The target is YPL225W, a protein from Candida, and the sequence used here may be one domain of it.

Target sequence: MSQPPIDGENADNLEEIEMQFAVKAVQQAETYWSLLEKVPGSKLKLTKHDDQIFEQLLEDFPEFKEKSKAEVIDENEIKSPQGKTKWREFCEKFKDIEDYNFGTLLRLKASDEYGQDTTMFAVRIQFYAIEIARNKYGLNDWICKSEQSN

The starting design is a minibinder of 71 residues: QFFISRRSFERLLRFMARIFPDEIKEEIEEFFEEVDDDEDSEEALERFMKKLIRELVKWLKKKIKEFFKSQ

Folding the sequences together gives this model.
């Protein structure tokens, strides 16, 4: 059974929805980057639940006790069947947090800026867990312009 | 309808220049040439903004597809 041809009006509406989604995702990432430029990451709070999220991260992923695991994210581990299951279970523990499963943009390395090949799509709670760890470990402090001065 | 303030677009553009540095440079140069030659700068700005955001949509769709691919 063939699908009906795409209506011109329907295609325009879908494009606008996709454009708004993309703009919102980038605006969230740009806002976060702008905060990191103004305040050292080690002094930032990302949620009301940062300590709870960080404690749970270390329980579910003990390897994150090593700051090198928060510094450089292994995409292959995250995308593996086992990795996907562990991260899904982690995120479900925080389903009561607003927007816990919204999409966002995550840098693969804390030492990189956002870029075409340095950025992955992530779920909001996953983004919080990794970036909270990066901030607590001081891995994002280099971004702050006031620390760069001197 | 799709709306973005000038300030929000300028911040968006700075972010996009990190992702697409060569493409953004070319588009900015074309925009300034178009504005210099075209008396209707408001329409030129809207075309410029939409063109760039479409490139962002293409890139983001690729990242989302990569996220949902197994293994």
């Amino acid at each position: 059974m063939s699908q009906p041809p795409i209506d011109g009006e329907n295609a325009d509406n879908l494009e606008e929805i996709e454009m708004q989604f993309a703009v919102k995702a980038v605006q969230q990432a740009e806002t976060y980057w702008s905060l990191l430029e103004k305040v050292p990451g080690s002094k930032l709070k990302l949620t009301k639940h940062d300590d709870q999220i960080f404690e749970q991260l270390l329980e579910d992923f003990p390897e994150f006790k090593e700051k090198s695991k928060a510094e450089v994210i292994d995409e292959n581990e995250i995308k593996s069947p086992q990795g996907k299951t562990k991260w899904r279970e982690f995120c479900e523990k925080f389903k009561d947090i607003e927007d816990y499963n919204f999409g966002t943009l995550l840098r693969l390395k804390a030492s990189d800026e956002y870029g075409q090949d340095t950025t992955m799509f992530a779920v909001r709670i996953q983004f919080y867990a990794i970036e909270i760890a990066r901030n607590k470990y001081g891995l994002n402090d280099w971004i702050c312009k006031s620390e760069q001065s001197n | 309808q799709f709306f973005i303030s000038r300030r929000s677009f300028e911040r968006l553009l700075r972010f996009m220049a990190r992702i697409f540095p060569d493409e953004i440079k070319e588009e900015i140069e074309e925009f300034f040439e178009e504005v210099d030659d075209d008396e209707d700068s408001e329409e030129a700005l809207e075309r410029f903004m939409k063109k760039l955001i479409r490139e962002l949509v293409k890139w983001l769709k690729k990242k989302i597809k990569e996220f949902f691919k197994s293994q």

The site is largely a helical stretch of the target from E15 to E37, together with strand residues such as L105, T119 and F121 and the loop from E113 to Q116. The binder meets it mainly with its first and third helices. The structures are computed rather than measured, as is every verdict on whether a mutation helps binding, hurts it or leaves it alone. Each mutant is made from the running best and compared with it.

## L60Y

L60, in the binder's third helix, rests against the target's F21 and A22. What happens when it becomes a larger, aromatic tyrosine?

Result: The mutant is predicted to bind better and becomes the running best. Y60 keeps target A22 and reaches A25, L105 and F121, although binder K50, R54 and I64 lose some packing. Tyrosine probably suits this spot by spanning the gap between the target's helix and strands.

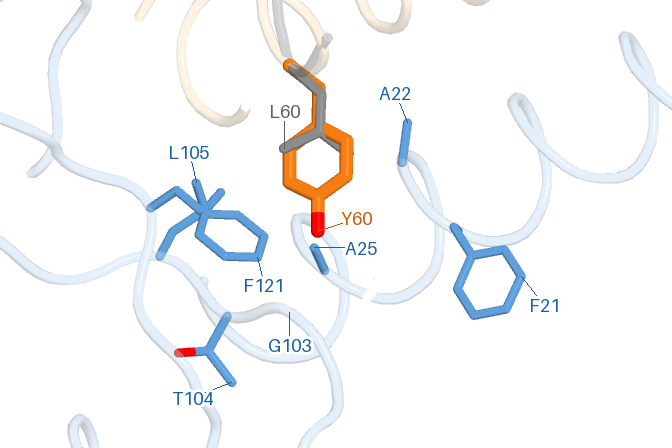
L60Y, with the old side chain in gray, the new one in orange and target residues, including F21, A22, A25, L105 and F121, in blue. Throughout, dashed lines are the polar contacts of just the one model drawn; the text follows the consensus of the predictions, so the two can differ.

## F15Y

In the first helix, binder F15 lies against target V26, A29, E30 and Y114. How does the design respond to a hydroxyl on this ring?

Result: The calculation strongly disfavors it and cannot place the binder reliably. A rigid ring with a polar tip may be too long for this mostly nonpolar patch. F15 stays.

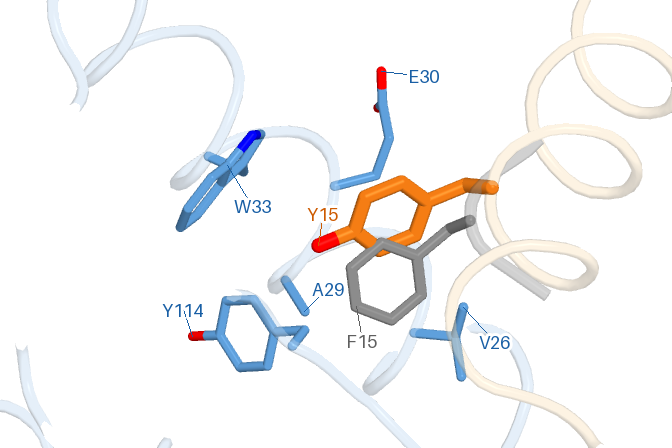
F15Y beside target V26, A29, E30, W33 and Y114.

## V57T

Binder V57 touches target E18 and M19 from the third helix. Threonine has nearly the same shape, with a hydroxyl replacing a methyl. Does the difference matter?

Result: V57T is predicted to be very harmful, and no dependable bound arrangement emerges. Burying a hydroxyl costs energy unless it finds a partner, which may be the problem against target M19.

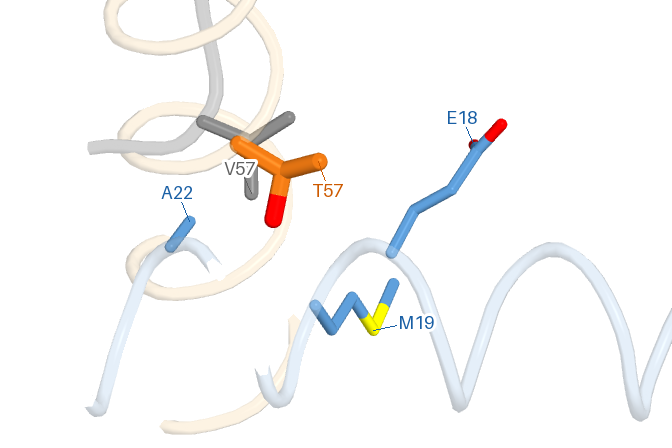
V57T with target E18, M19 and A22.

## R54Q

R54, in the binder's third helix, forms a salt bridge with target E15 and leans on M19. What does a neutral glutamine do here?

Result: The modelled interaction gets weaker, so arginine stays. Q54 makes no lasting contact with the target, probably because it lacks both the charge and the reach of arginine.

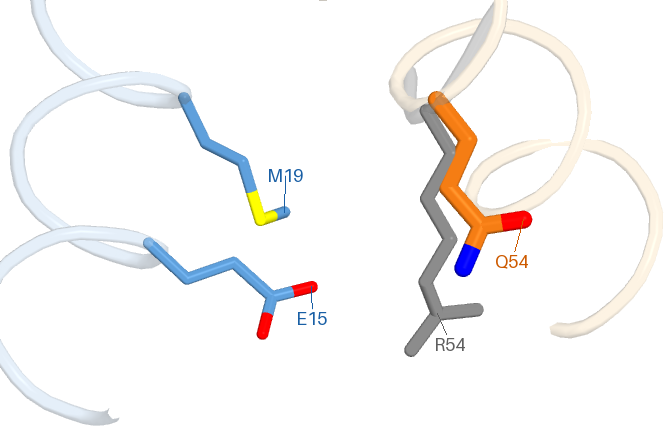
R54Q near target E15 and M19.

## F67A

Near the end of the third helix, binder F67 contacts target F121 and V123. What follows from trimming it to alanine?

Result: F67A is favored by the calculation and is carried forward. A67 still touches target F121, and binder F68 now joins it there, while binder L56 loses contact with target V23. Removing one ring may give the neighboring ring room to settle against the target.

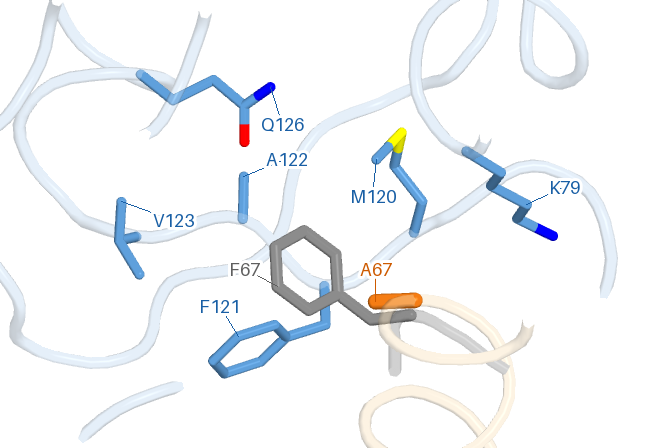
F67A among target residues including F121, A122 and V123.

## Y60F

Binder Y60 sits against target A22, A25, L105 and F121. Phenylalanine keeps the ring and drops the hydroxyl. Which way does the prediction move?

Result: This mutant is predicted to bind much worse, and Y60 stays. F60 keeps those neighbors and adds target F21, while binder F2 and R54 lose contact with target M19. The hydroxyl appears to matter, but no hydrogen bond from it is seen, so the contacts leave the size of the drop unexplained.

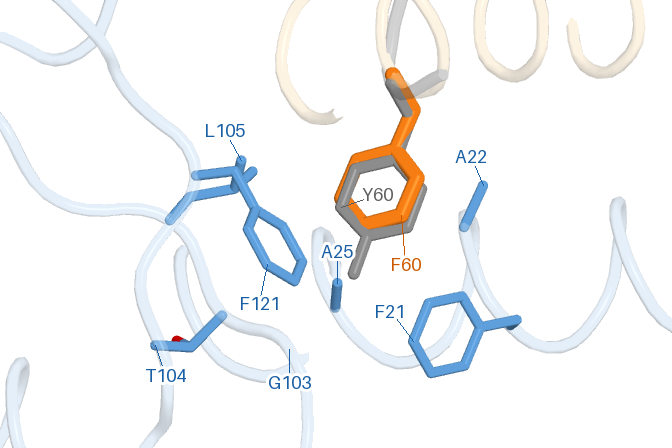
Y60F with target F21, A22, A25, L105 and F121.

## K63R

From the third helix, binder K63 hydrogen-bonds to the target backbone at Q116 and T119. How does arginine, with the same charge, compare?

Result: The calculation strongly disfavors K63R, leaving the binder's position uncertain. Lysine's compact amino group probably fits between the backbone oxygens in a way that arginine's broad, flat tip cannot.

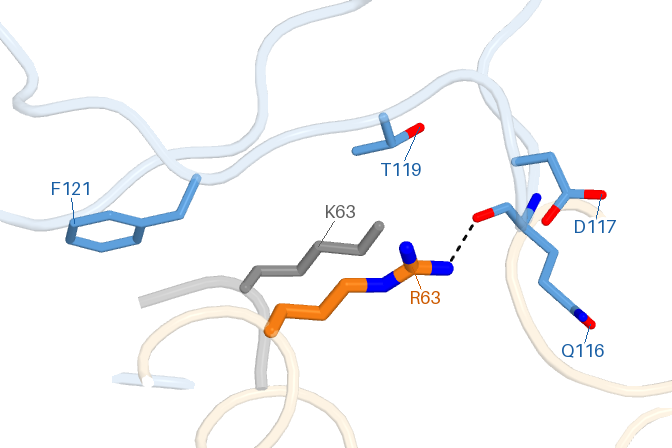
K63R near target Q116, D117, T119 and F121.

## F15M

Binder F15 still lies against target V26, A29, E30 and Y114. What if its ring gives way to a flexible methionine?

Result: The modelled interaction gets stronger, and this mutant becomes the running best. M15 keeps those contacts and adds target W33. Binder L12 gains target Q27 and binder R14 forms a salt bridge with target E30, while binder I19 loses target G115. An unbranched, nonpolar chain can probably follow this surface more closely than a ring.

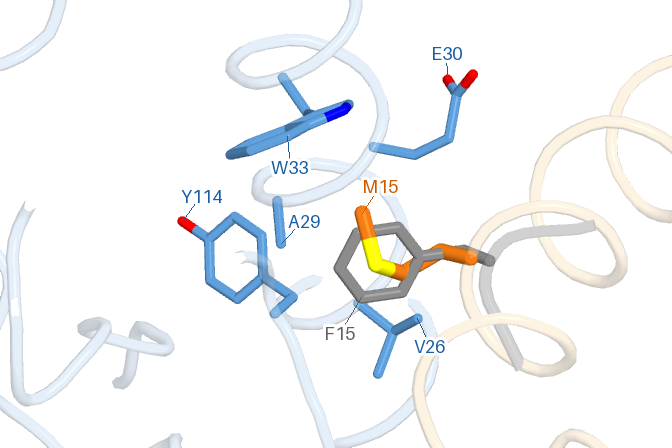
F15M with target V26, A29, E30, W33 and Y114.

## E66D

Binder E66, late in the third helix, makes a backbone hydrogen bond to target K79. What is the effect of shortening it to aspartate?

Result: The mutation is predicted to be harmless, but it brings no gain and E66 stays. D66 makes the same bond, as might be expected when a contact runs through the backbone.

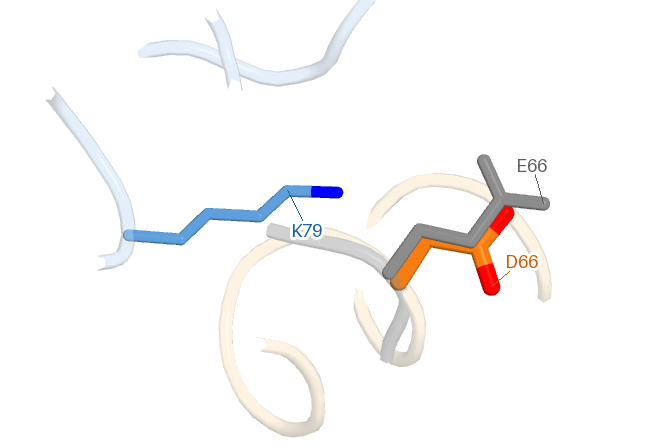
E66D beside target K79.

## I53V

In the third helix, binder I53 presses against target M19 and V23. Valine is one carbon smaller. How does it fare?

Result: The mutant is predicted to bind far worse. V53 touches the same target residues, though the salt bridge from binder R14 to target E30 disappears. Looser packing may contribute, but the contacts do not fully account for so large a loss.

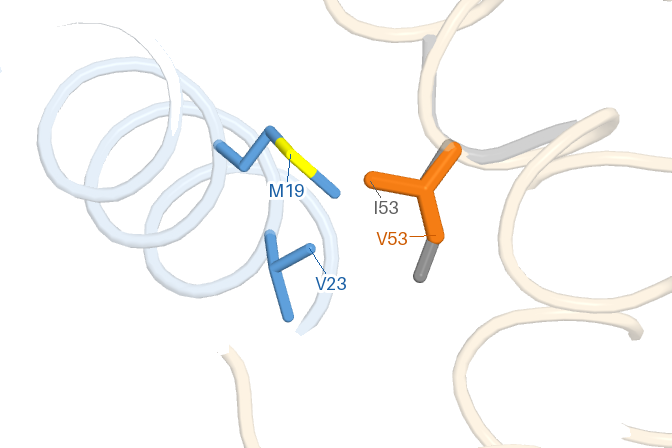
I53V against target M19 and V23.

## S70L

S70, in the binder's C-terminal tail, only grazes target K84. What does a hydrophobic leucine change?

Result: Predicted binding stays about the same, and the running best keeps serine. L70 has no persistent contact with the target, suggesting that this position lies outside the working interface.

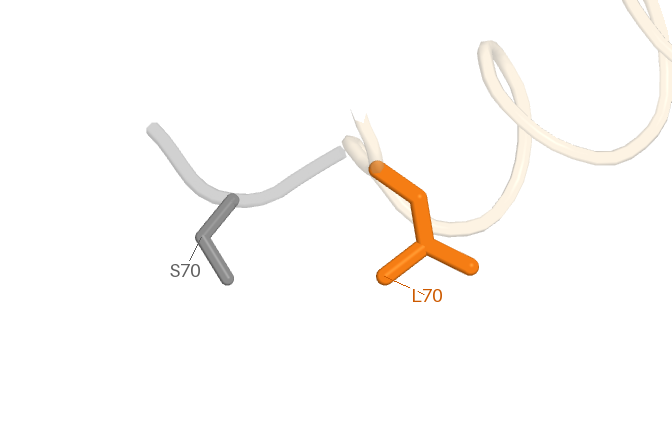
S70L, with the old binder laid onto the new pose and no target residue close enough to draw.

## I4L

I4, in the binder's N-terminal loop, brushes target V23 and Q27. Does moving its branch point, by changing it to leucine, make a difference?

Result: I4L is disfavored by the calculation. L4 sits against target V23, but binder Y60 loses a contact it has with target F21 in the running best. The altered shape may shift how the binder is seated, though that link is uncertain.

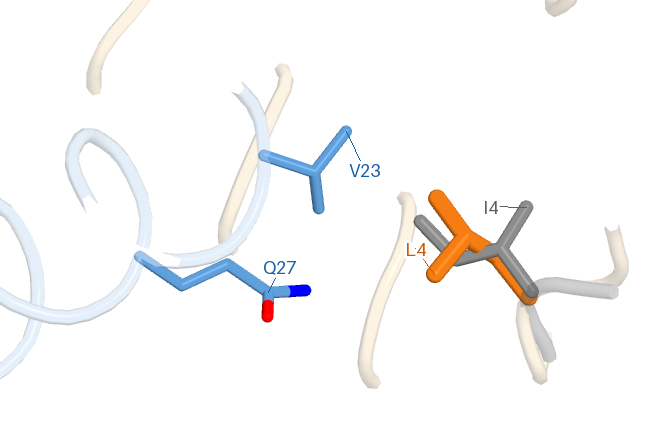
I4L near target V23 and Q27.

## Q1V

The binder's first residue, Q1, makes only glancing contact with target E16. What happens with valine in its place?

Result: The modelled interaction gets weaker, so Q1 stays. V1 meets target E16 just as lightly, and the contacts offer no clear explanation.

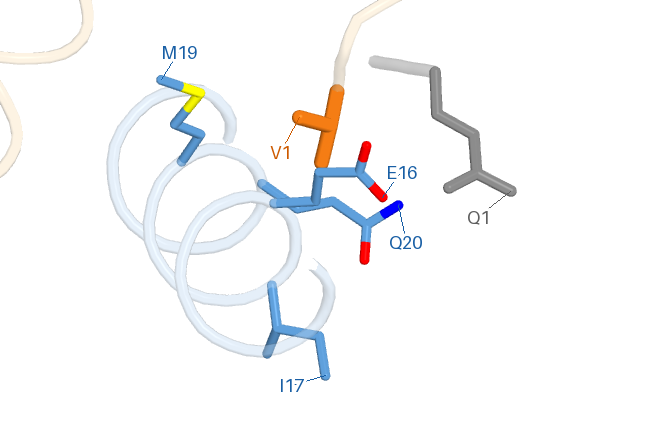
Q1V near target E16, I17, M19 and Q20, with the old binder laid onto the new pose.

## K61H

Binder K61, in the third helix, lies along target E18 and forms a salt bridge with it. How does histidine perform in that position?

Result: K61H is predicted to be very harmful. H61 still touches target E18, but the salt bridge is gone, and binder L56 and Y60 lose target A22 and F21, respectively. Shorter and mostly uncharged, histidine probably cannot replace the ion pair.

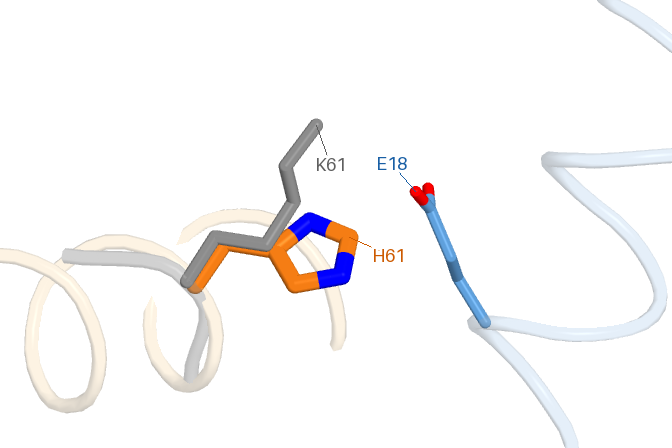
K61H beside target E18.

## M15I

Binder M15 contacts target V26, A29, E30, W33 and Y114. Isoleucine is also nonpolar and similar in size. How does the exchange turn out?

Result: Predicted binding is much worse, and methionine stays. I15 loses target A29 and W33, while binder L12 loses target Q27 and binder F20 loses target Q116. Taken with the phenylalanine and tyrosine variants, this suggests that the patch needs nonpolar reach and rewards flexibility, and that isoleucine falls short on both.

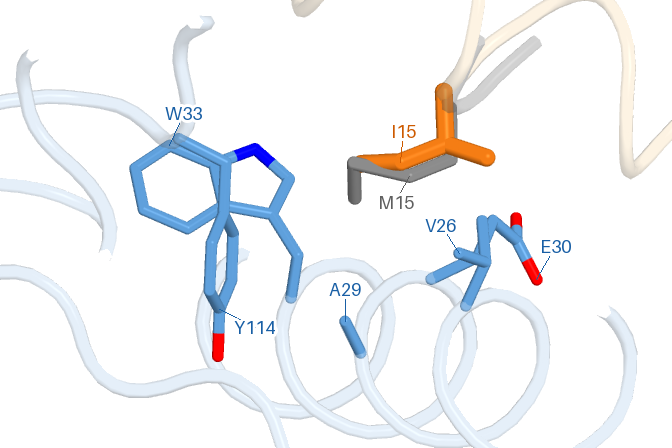
M15I with target V26, A29, E30, W33 and Y114.

## I4N

Binder I4 remains in light contact with target V23 and Q27. What does a polar asparagine do in this loop?

Result: The calculation strongly disfavors it. N4 has no stable target contact, binder F20 and W59 lose their packing and hydrogen bond, respectively, with target Q116, and binder E66 comes near the like-charged target E75. Since leucine also does worse, though less so, isoleucine's shape and nonpolar character may both help hold the binder in position.

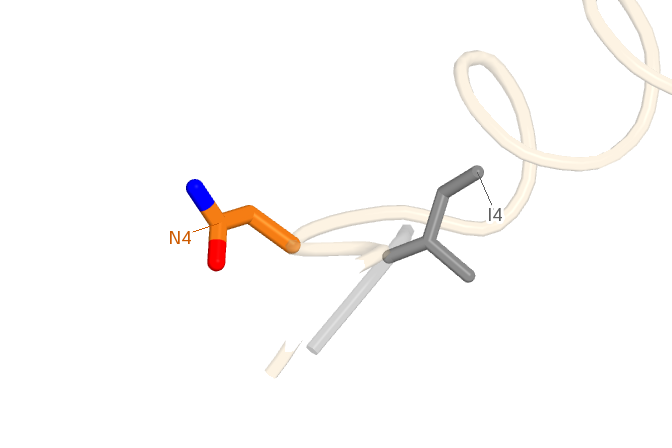
I4N, with the old binder laid onto the new pose and no target residue near enough to be shown.

## K50Y

Binder K50, in the third helix, now only skims target M19. What comes of replacing it with tyrosine?

Result: K50Y is predicted to be helpful and joins the running best. Y50 settles against target M19. An aromatic face is a good partner for methionine and probably covers it better than a mobile, charged lysine.

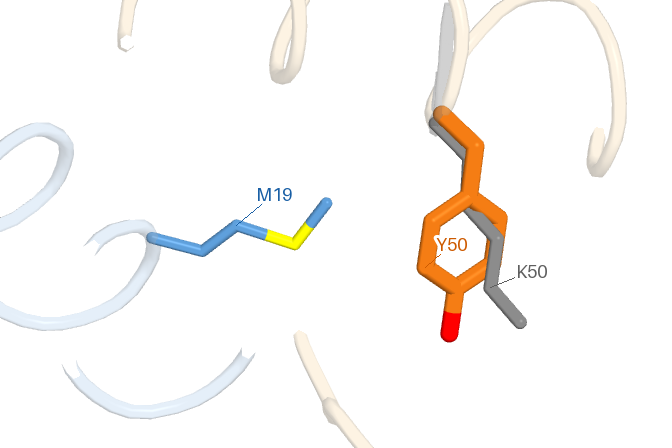
K50Y beside target M19.

## F20S

Binder F20, in the loop after the first helix, rests on target Q116. How does a small, polar serine compare?

Result: The modelled interaction gets far weaker, with no trustworthy placement of the binder, so F20 stays. The ring may be needed to cover the target's loop, to support the binder's own fold, or both.

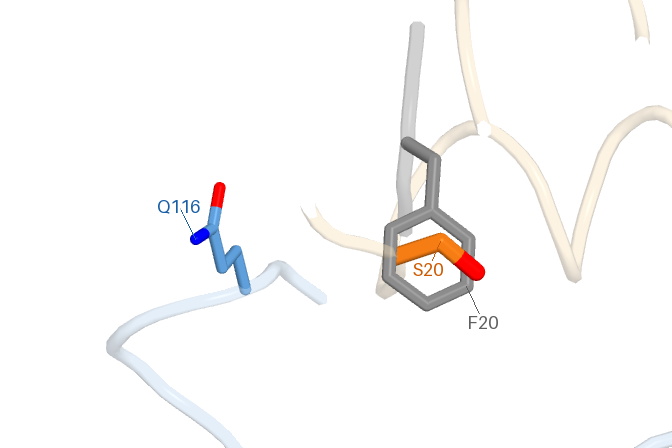
F20S next to target Q116.

## What the target wants

The best design overall is F15M+K50Y+L60Y+F67A. It is predicted to bind far better than the starting design, and its interface is modelled with confidence.

Final sequence: QFFISRRSFERLLRMMARIFPDEIKEEIEEFFEEVDDDEDSEEALERFMYKLIRELVKWYKKKIKEAFKSQ

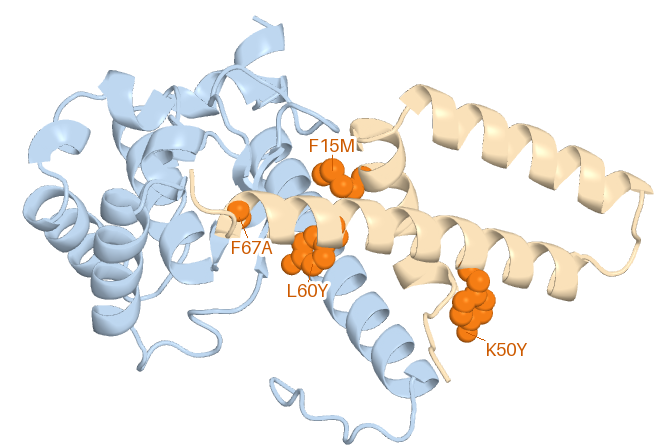
The final complex, with the target in pale blue, the binder in pale orange and the side chains that differ from the start as orange spheres.

The predictions favor closely fitted, largely nonpolar side chains along the target's helix. Around target M19 and V23, that means an aromatic ring at binder position 50, isoleucine at 53 and valine at 57. Binder position 15 does best with a long, flexible methionine that stretches from target V26 to W33. Position 60 favors tyrosine, hydroxyl included, between the target's helix and strands, while a small residue at 67 appears to let binder F68 reach target F121.

Around this core, the calculations favor long, positive side chains at binder positions 54 and 61, paired with target E15 and E18. Binder R11, R14 and R18 likewise meet target E30, E37 and E113, although they are not tested here. At the target's loop, the preferences are lysine at binder position 63 for backbone hydrogen bonds and phenylalanine at 20 against target Q116. Binder Q1 and I4 are worth keeping despite their light contacts, whereas positions 66 and 70 tolerate the mutations tried.

The predictions argue against neutralizing the salt bridges, putting polar groups at binder positions 4, 15, 20 or 57, and assuming that similar residues are interchangeable. Against this target, a single carbon or hydroxyl can change predicted binding greatly.